Editing a minibinder against a Nonlabens phosphatase domain protein

The target is a phosphotyrosine protein phosphatase I domain-containing protein from Nonlabens.

Target sequence: MKSQNRNGVPVVPKSLLVITSSASQIAYDDILRWCEQLKIDDKNLTVLNQVTDKKKFHEMDGIPFDEKSIKWNATVVDEQLVEALEKKHDLQILLIKDPDELATFVTIKAQAALKVAINDAREELYDLSINVSSNDKDVFVKEIAKYIKILTR

Starting binder sequence: GEEELLSPEVPAYVLALAAAADEAREEGEEFDLDRVLNRIRVPASKRSKNLAETVERNIEALEEQGGPKAEEIVAALRIVLRALRAR

Here is the predicted structure of the unmutated complex.
Amino acid sequence: MKSQNRNGVPVVPKSLLVITSSASQIAYDDILRWCEQLKIDDKNLTVLNQVTDKKKFHEMDGIPFDEKSIKWNATVVDEQLVEALEKKHDLQILLIKDPDELATFVTIKAQAALKVAINDAREELYDLSINVSSNDKDVFVKEIAKYIKILTR
Amino acid sequence: GEEELLSPEVPAYVLALAAAADEAREEGEEFDLDRVLNRIRVPASKRSKNLAETVERNIEALEEQGGPKAEEIVAALRIVLRALRAR
Repeated sequence: MKSQNRNGVPVVPKSLLVITSSASQIAYDDILRWCEQLKIDDKNLTVLNQVTDKKKFHEMDGIPFDEKSIKWNATVVDEQLVEALEKKHDLQILLIKDPDELATFVTIKAQAALKVAINDAREELYDLSINVSSNDKDVFVKEIAKYIKILTR
Repeated sequence: GEEELLSPEVPAYVLALAAAADEAREEGEEFDLDRVLNRIRVPASKRSKNLAETVERNIEALEEQGGPKAEEIVAALRIVLRALRAR
């Protein structure tokens, strides 16, 4: 019996990793708004953004990765990506619905206490999946944030 | 205080059910358990054989821990448990 003065059900995640792609409906600003709602400091946000163009146009939108980030023997050679994958995050959100082999590798390699996928990624990629169906982006983003919010309280 | 991440003694899917019940209450809507079970998925290897018993055990553990956050989660889980038992 460990009834304490503290609010005995921990934990507020202090770090967030988001794995997304240039095809995602979720904009970088939406993710920043999630951090504000979750009270996660922006410095503890890591966004891994899968890109298909070798020219990385929007460097301020997280850490881009493509097939050149990883050697043929699965060695990660991009220093920013290595650092992000070696960090232990509290919460990870996978926004890529049907990740290809590269996105799958990055998702498995990343380290987080809780891994959440949006819309039925492969079962090895998550601890839970939140399935949201909406053609309205604002509803889609709000529904995702709703379920994530209680996990951080 | 030394707090643990994401309530490690409460499974994430149980917390997600609590979140859905809490949202229905805040919006003045009836909690629709069957819809929520379709929306929130866990890997087959982690699914509970008796979800009502799992929810009840987590309520008991949270009541033992105490505190405003635990009480909030318990209130939501009692809505979930009531719906599970009505099936």

All structures here are computed, not measured, so read every effect on binding as a prediction.

1. Can you determine whether binding rises after the binder edits Glu3Leu and Gln65Thr? Prediction: No, it falls. Glu3, in the opening loop, has no lasting contact with the target, while Gln65 in helix 3 rests against target Gly8. The shorter threonine may not reach that far, but the mutant cannot be placed reliably and neither edit is tested alone. The starting binder remains the working design.

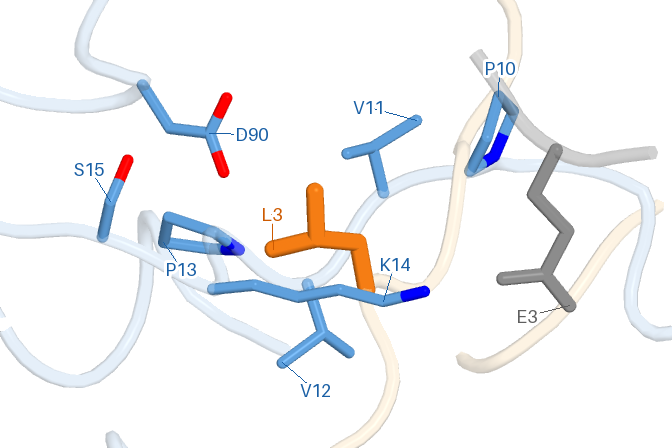
Glu3Leu overlaid on the earlier pose near target Pro10 to Ser15, with the old side chain gray, the new one orange and target residues blue. Here and below, any dashes link polar atoms that lie close in one sampled model; the text counts only contacts that most of the models share.

2. Would the binder bind better or worse after Ala18Met? Prediction: Worse, apparently. Ala18 in helix 1 only grazes target Ile150, whereas methionine packs against it. The binder also shifts, and its Asn38 gains a backbone hydrogen bond to target Asn131. These added contacts do not explain the decline, though the shift may mean that methionine is awkward to accommodate.

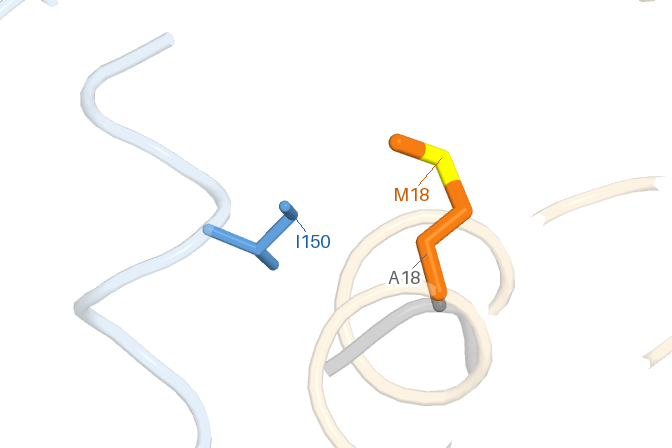
Ala18Met beside target Ile150.

3. Could I trouble you to assess whether Leu5Tyr with Pro43Lys makes a better or a worse binder? Prediction: A much worse binder. Both are loop positions: Leu5 lies against target Val11, and Pro43 against target Glu123 and Tyr126. The mutant has no dependable pose. Replacing proline could loosen its loop, and tyrosine could be too bulky, but the effects cannot be separated.

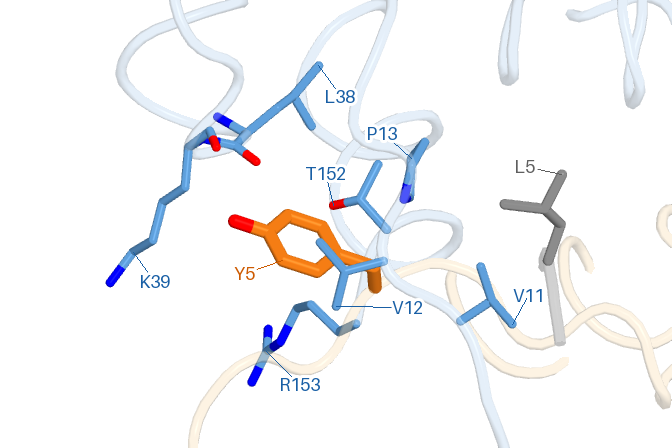
Leu5Tyr overlaid on the earlier pose, near target Val11, Val12 and Pro13.

4. Might you tell me if Ile40Tyr with Val74Ala makes this a weaker binder? Prediction: Not weaker; stronger, in fact. Ile40, in the loop after helix 2, packs against target Tyr147. In a shifted pose, tyrosine instead sets its ring against target Ile130 and hydrogen bonds to target Glu143, suiting a site that is partly greasy and partly polar. Binder Asn38 gains a backbone hydrogen bond to target Asn131, although binder Arg39 now sits near the like-charged target Lys146.

Position 74 in helix 4 has no steady target contact before or after. Tyrosine thus seems the likelier cause, but no mutant isolates it. Both edits enter the working design.

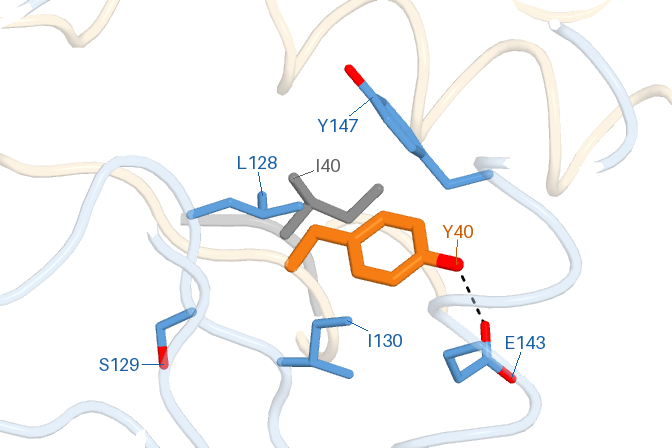
Ile40Tyr among target Ile130, Glu143 and Tyr147.

5. Is the Arg39Phe mutant worth synthesizing if my goal is tighter binding? Prediction: No, it probably binds far worse. Arg39 in helix 2 forms a salt bridge with target Glu143. Phenylalanine keeps the backbone hydrogen bond to target Asn131 and packs broadly, reaching target Ile130, Val132 and Val139, but it cannot pair with a charge. Binder Arg47 also loses its salt bridge to target Glu123. The extra packing seems a poor trade for these charge pairs.

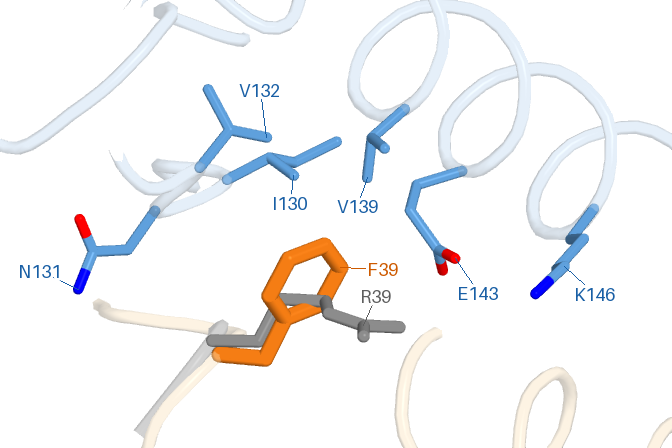
Arg39Phe with target Ile130, Asn131, Val132, Val139, Glu143 and Lys146.

6. Does binding rise after Ala16Leu? Prediction: No, it stays about flat. Ala16 in helix 1 already packs against target Leu128, and leucine extends to target Tyr147 too. Elsewhere, binder Tyr40 and Pro43 gain packing, while binder Lys69 loses its packing against target Leu151. Gains and losses may cancel, and the working design keeps alanine.

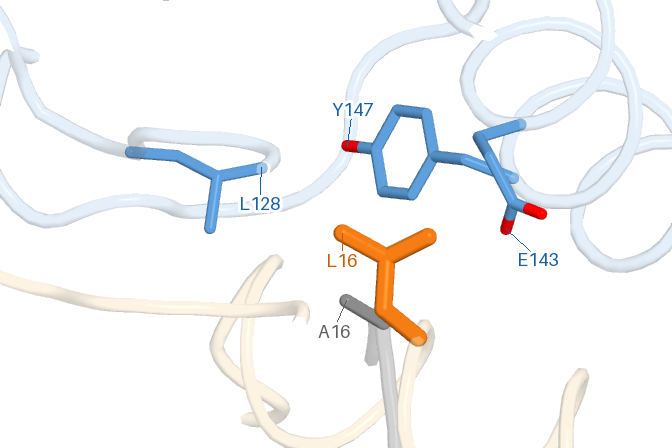
Ala16Leu near target Leu128, Glu143 and Tyr147.

7. Would the binder bind better or worse after Glu2Asp and Arg39Ala? Prediction: Worse. Glu2 in the opening loop just brushes target Val12, and aspartate makes no lasting contact. Alanine at 39 retains the backbone hydrogen bond to target Asn131 but gives up both packing and the salt bridge with target Glu143. That loss is the more plausible cause, in line with Arg39Phe, though Glu2Asp may contribute.

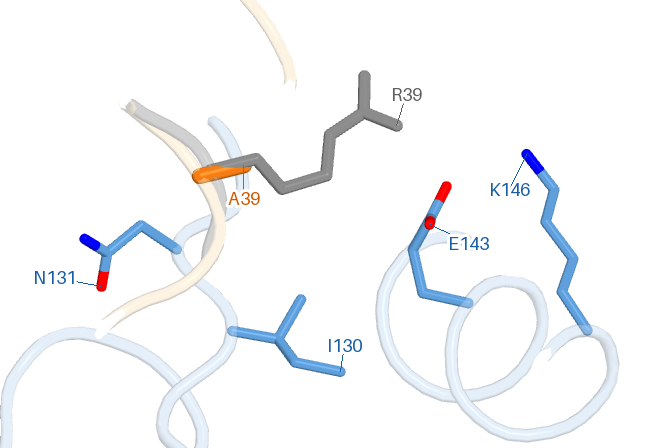
Arg39Ala with target Ile130, Asn131, Glu143 and Lys146.

8. Could you assess whether Ala19Phe turns this into a better or a worse binder? Prediction: A worse binder. Ala19 in helix 1 fits against target Lys146 and Ile150. Phenylalanine keeps those contacts and adds target Tyr147, so lost contacts are not the explanation. Perhaps the helices already lie too close for a large ring to fit comfortably.

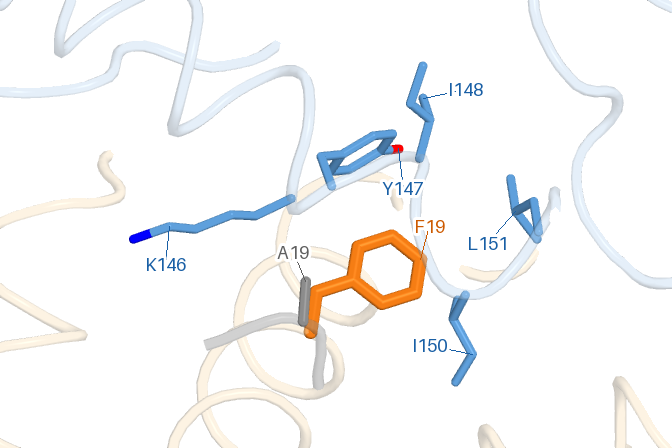
Ala19Phe facing target Lys146, Tyr147 and Ile150.

9. I was wondering, does Tyr40Glu make this a weaker binder? Prediction: Yes, a far weaker one. Tyr40 packs against target Ile130 and hydrogen bonds to target Glu143. With glutamate there, no reliable pose emerges. A likely reason is that the edit removes a hydrophobic side chain and brings a negative charge toward an acidic neighbour.

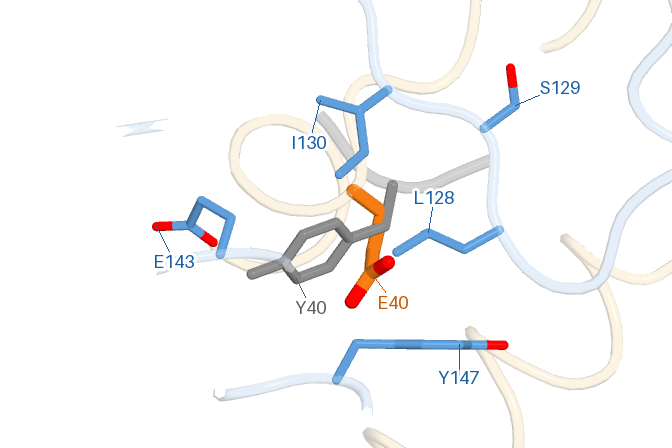
Tyr40Glu near target Leu128, Ile130, Glu143 and Tyr147.

10. Is Ala19Gln worth making for tighter binding? Prediction: No, it probably binds worse. Glutamine still meets target Ile150 but loses alanine's packing against target Lys146, and the binder moves. Binder Ala12 and Pro43 pick up contacts, yet binder Leu15 leaves target Tyr147 and binder Glu26 loses its salt bridge to target Lys149. With both an aromatic and a polar replacement faring worse, position 19 appears to need a small side chain.

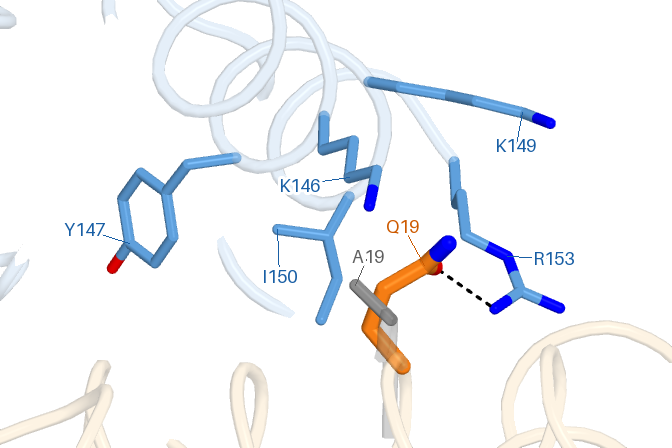
Ala19Gln facing target Lys146, Lys149 and Ile150.

11. Can you determine whether binding rises after Arg39Phe together with Ala44Pro? Prediction: No, it falls. Phenylalanine again swaps the salt bridge to target Glu143 for packing. Ala44, in the loop, makes a backbone hydrogen bond to target Glu123; proline, which has no backbone NH, only packs there. The binder also loses the Asn38 hydrogen bond to target Asn131 and the Arg47 salt bridge to target Glu123. The drop is smaller than with Arg39Phe alone, so proline cannot be assumed harmful.

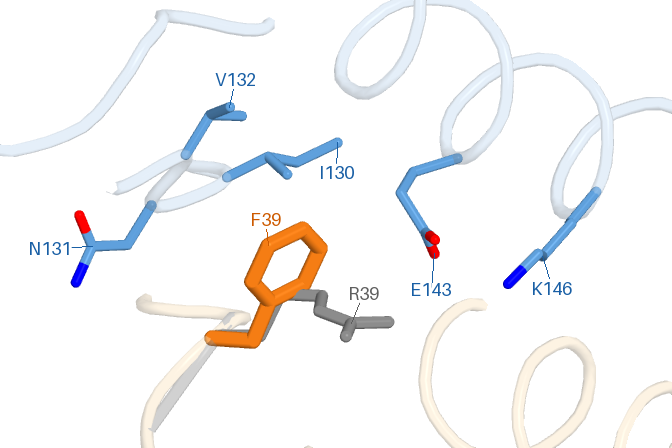
Arg39Phe with target Ile130, Asn131, Val132, Glu143 and Lys146.

12. Would the binder bind better or worse after Asp22Ser? Prediction: Neither, it should be similar. Asp22 in helix 1 forms a salt bridge with target Arg153, while serine merely skims target Ile150. This charge pair seems to contribute little, perhaps because the arginine ends the target chain and can move freely. The working design is unchanged.

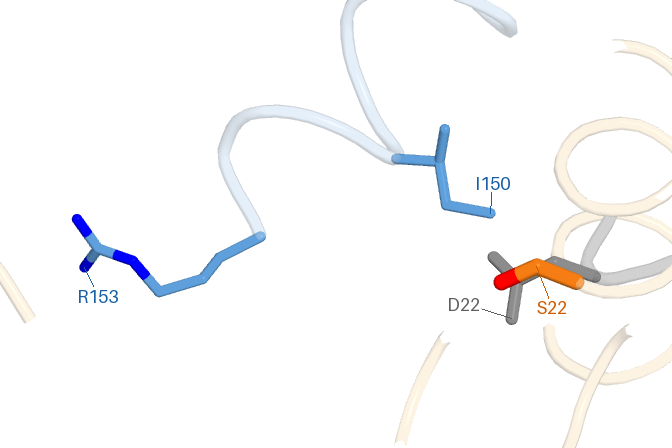
Asp22Ser near target Ile150 and Arg153.

13. Could I trouble you to judge whether Glu2Val with Glu4Trp gives a better or a worse binder? Prediction: A worse binder. These opening-loop glutamates lightly touch target Val12 and Pro10, respectively, and neither hydrophobic replacement finds a steady partner. The pose shifts, with binder Ala16 gaining target Tyr147 and binder Leu15 losing target Pro10. The greasy side chains apparently have nowhere to settle, though which edit costs more is unknown.

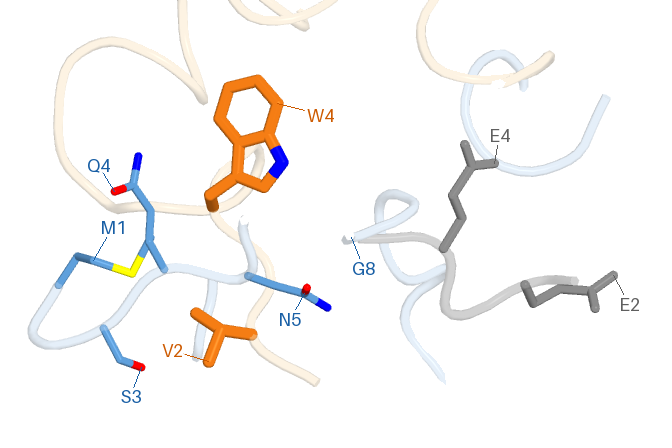
Glu4Trp and Glu2Val, with the old binder overlaid on the new pose, near target Met1, Ser3, Gln4, Asn5 and Gly8.

14. Might you tell me if Glu2Leu with Ala44Asp weakens binding? Prediction: Yes, it is weaker. Leucine gives up the faint contact with target Val12. Aspartate keeps the backbone hydrogen bond to target Glu123 and packs against it, but this puts negative charges side by side. Binder Arg47 loses its salt bridge to that glutamate, while binder Leu15 gains target Ile150. Repulsion is a reasonable suspect, although Ala44Asp is not tested alone.

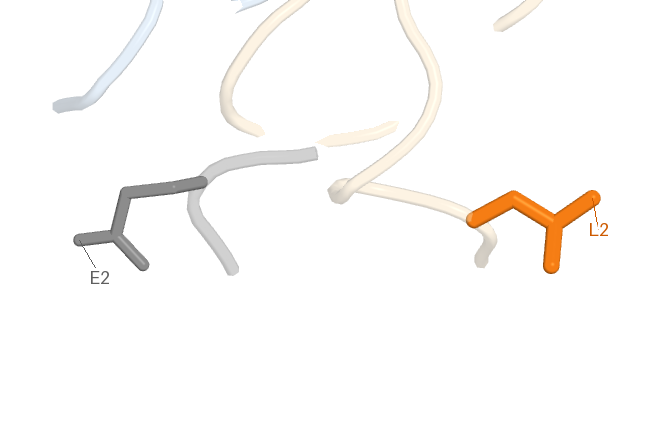
Glu2Leu, with the old binder overlaid on the new pose and no target residue near enough to draw.

15. Is the Val42Ala mutant worth synthesizing if I want tighter binding? Prediction: Yes, likely worth it. Val42 in the loop makes only glancing contact with target Glu123, Tyr126, Asp127 and Leu128, and alanine grazes just Tyr126 and Asp127. The gains come elsewhere: binder Tyr40 packs against target Glu143, binder Leu15 against target Ile150, and binder Glu9 against target Val9. Trimming the branched side chain may let the surfaces settle together. Ala42 joins the working design.

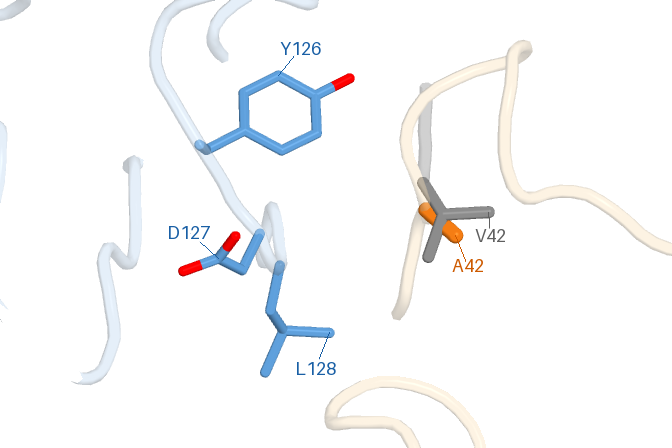
Val42Ala beside target Tyr126, Asp127 and Leu128.

16. Does binding rise after Tyr13Lys? Prediction: No, it falls sharply. Tyr13 in helix 1 makes only slight contact with target Leu128, yet the lysine mutant has no trustworthy pose. So small a contact does not explain the result; the ring may help support the binder's own fold.

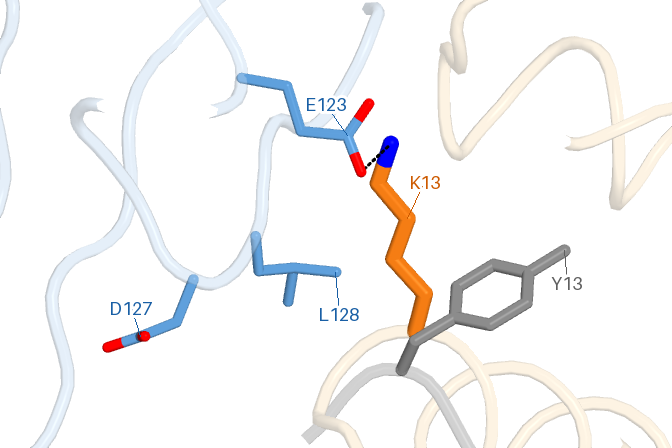
Tyr13Lys near target Glu123, Asp127 and Leu128.

17. Would the binder, now carrying Ala42, bind better or worse after Arg39Phe? Prediction: Much worse. Here Arg39 packs against target Ile130 and Glu143, with its salt bridge to Glu143 and its backbone hydrogen bond to target Asn131 in place. The mutant cannot be positioned with confidence. A large drop on both backgrounds strengthens the inference that this site favors a positive charge.

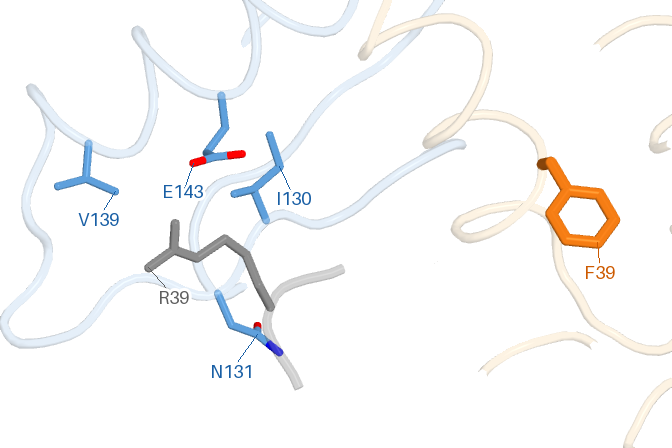
Arg39Phe overlaid on the earlier pose, with target Ile130, Asn131, Val139 and Glu143.

18. Could you assess whether Tyr40Pro with Ala86Arg makes a better or a worse binder? Prediction: A far worse binder, with no dependable pose. Tyr40 now packs against target Leu128, Ile130 and Glu143, and hydrogen bonds to Glu143. Proline removes the aromatic ring and hydroxyl, and could distort the backbone where its neighbours pair with the target strand. Ala86 in helix 4 has no steady target contact, so suspicion falls on proline, without proof.

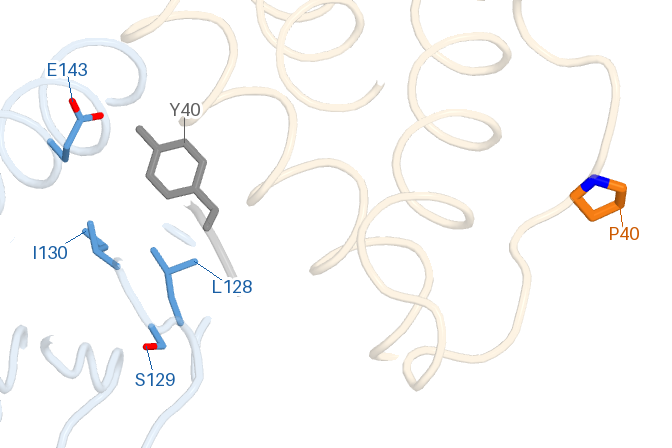
Tyr40Pro overlaid on the earlier pose, near target Leu128, Ser129, Ile130 and Glu143.

19. I was wondering whether Asp22Ala makes this a weaker binder? Prediction: Not weaker; stronger, in fact. Alanine gives up the salt bridge to target Arg153 and only brushes target Ile150. Binder Val10 gains a backbone hydrogen bond to target Gly8, binder Ile73 packs against target Val9, and binder Glu9 moves from target Val9 to Pro10. Binder Arg25 also no longer sits near the like-charged target Arg153.

Serine removed the same bridge without benefit, albeit on an earlier design, so alanine's stronger preference for a helix may matter. The edit is kept.

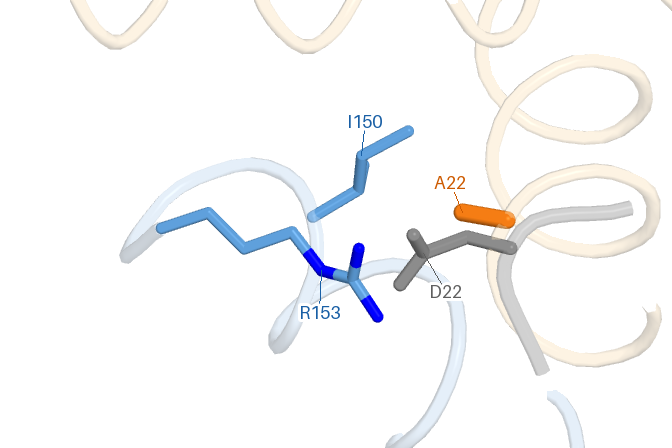
Asp22Ala near target Ile150 and Arg153.

The best design overall carries Asp22Ala, Ile40Tyr, Val42Ala and Val74Ala. It has a confidently modelled interface and is predicted to bind far better than the starting binder.

Final binder sequence: GEEELLSPEVPAYVLALAAAAAEAREEGEEFDLDRVLNRYRAPASKRSKNLAETVERNIEALEEQGGPKAEEIAAALRIVLRALRAR

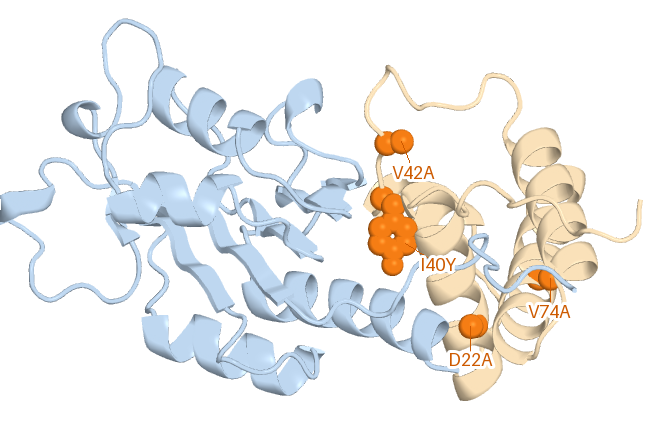
The final complex, with the target pale blue, the binder pale orange and the side chains that differ from the start as orange spheres.

What does this target want? The predictions favor a binder whose residues 38 to 41 make backbone hydrogen bonds with target Ser129 and Asn131. They favor arginine at 39 to pair with target Glu143, and tyrosine at 40 to cover target Ile130 while hydrogen bonding to that same glutamate. Alanine suits position 42. Nearby, binder Arg41, Lys46 and Arg47 meet target Asp120, Asp127 and Glu123, though these basic residues were never edited.

Along helix 1, the predictions favor alanine at 18, 19 and 22, close to target Ile150, and tyrosine at 13, while 16 tolerates leucine. Binder Leu15 supplies hydrophobic packing, and binder Glu23, Glu26 and Glu72 pair with the target's basic end, from Lys146 to Arg153.

The predictions disfavor removing the charge at 39, adding bulk at 18 or 19, and placing an acid at 40. Less certainly, since the edits came in pairs, they also disfavor proline at 40, an acid at 44 and greasy replacements for the opening loop's glutamates.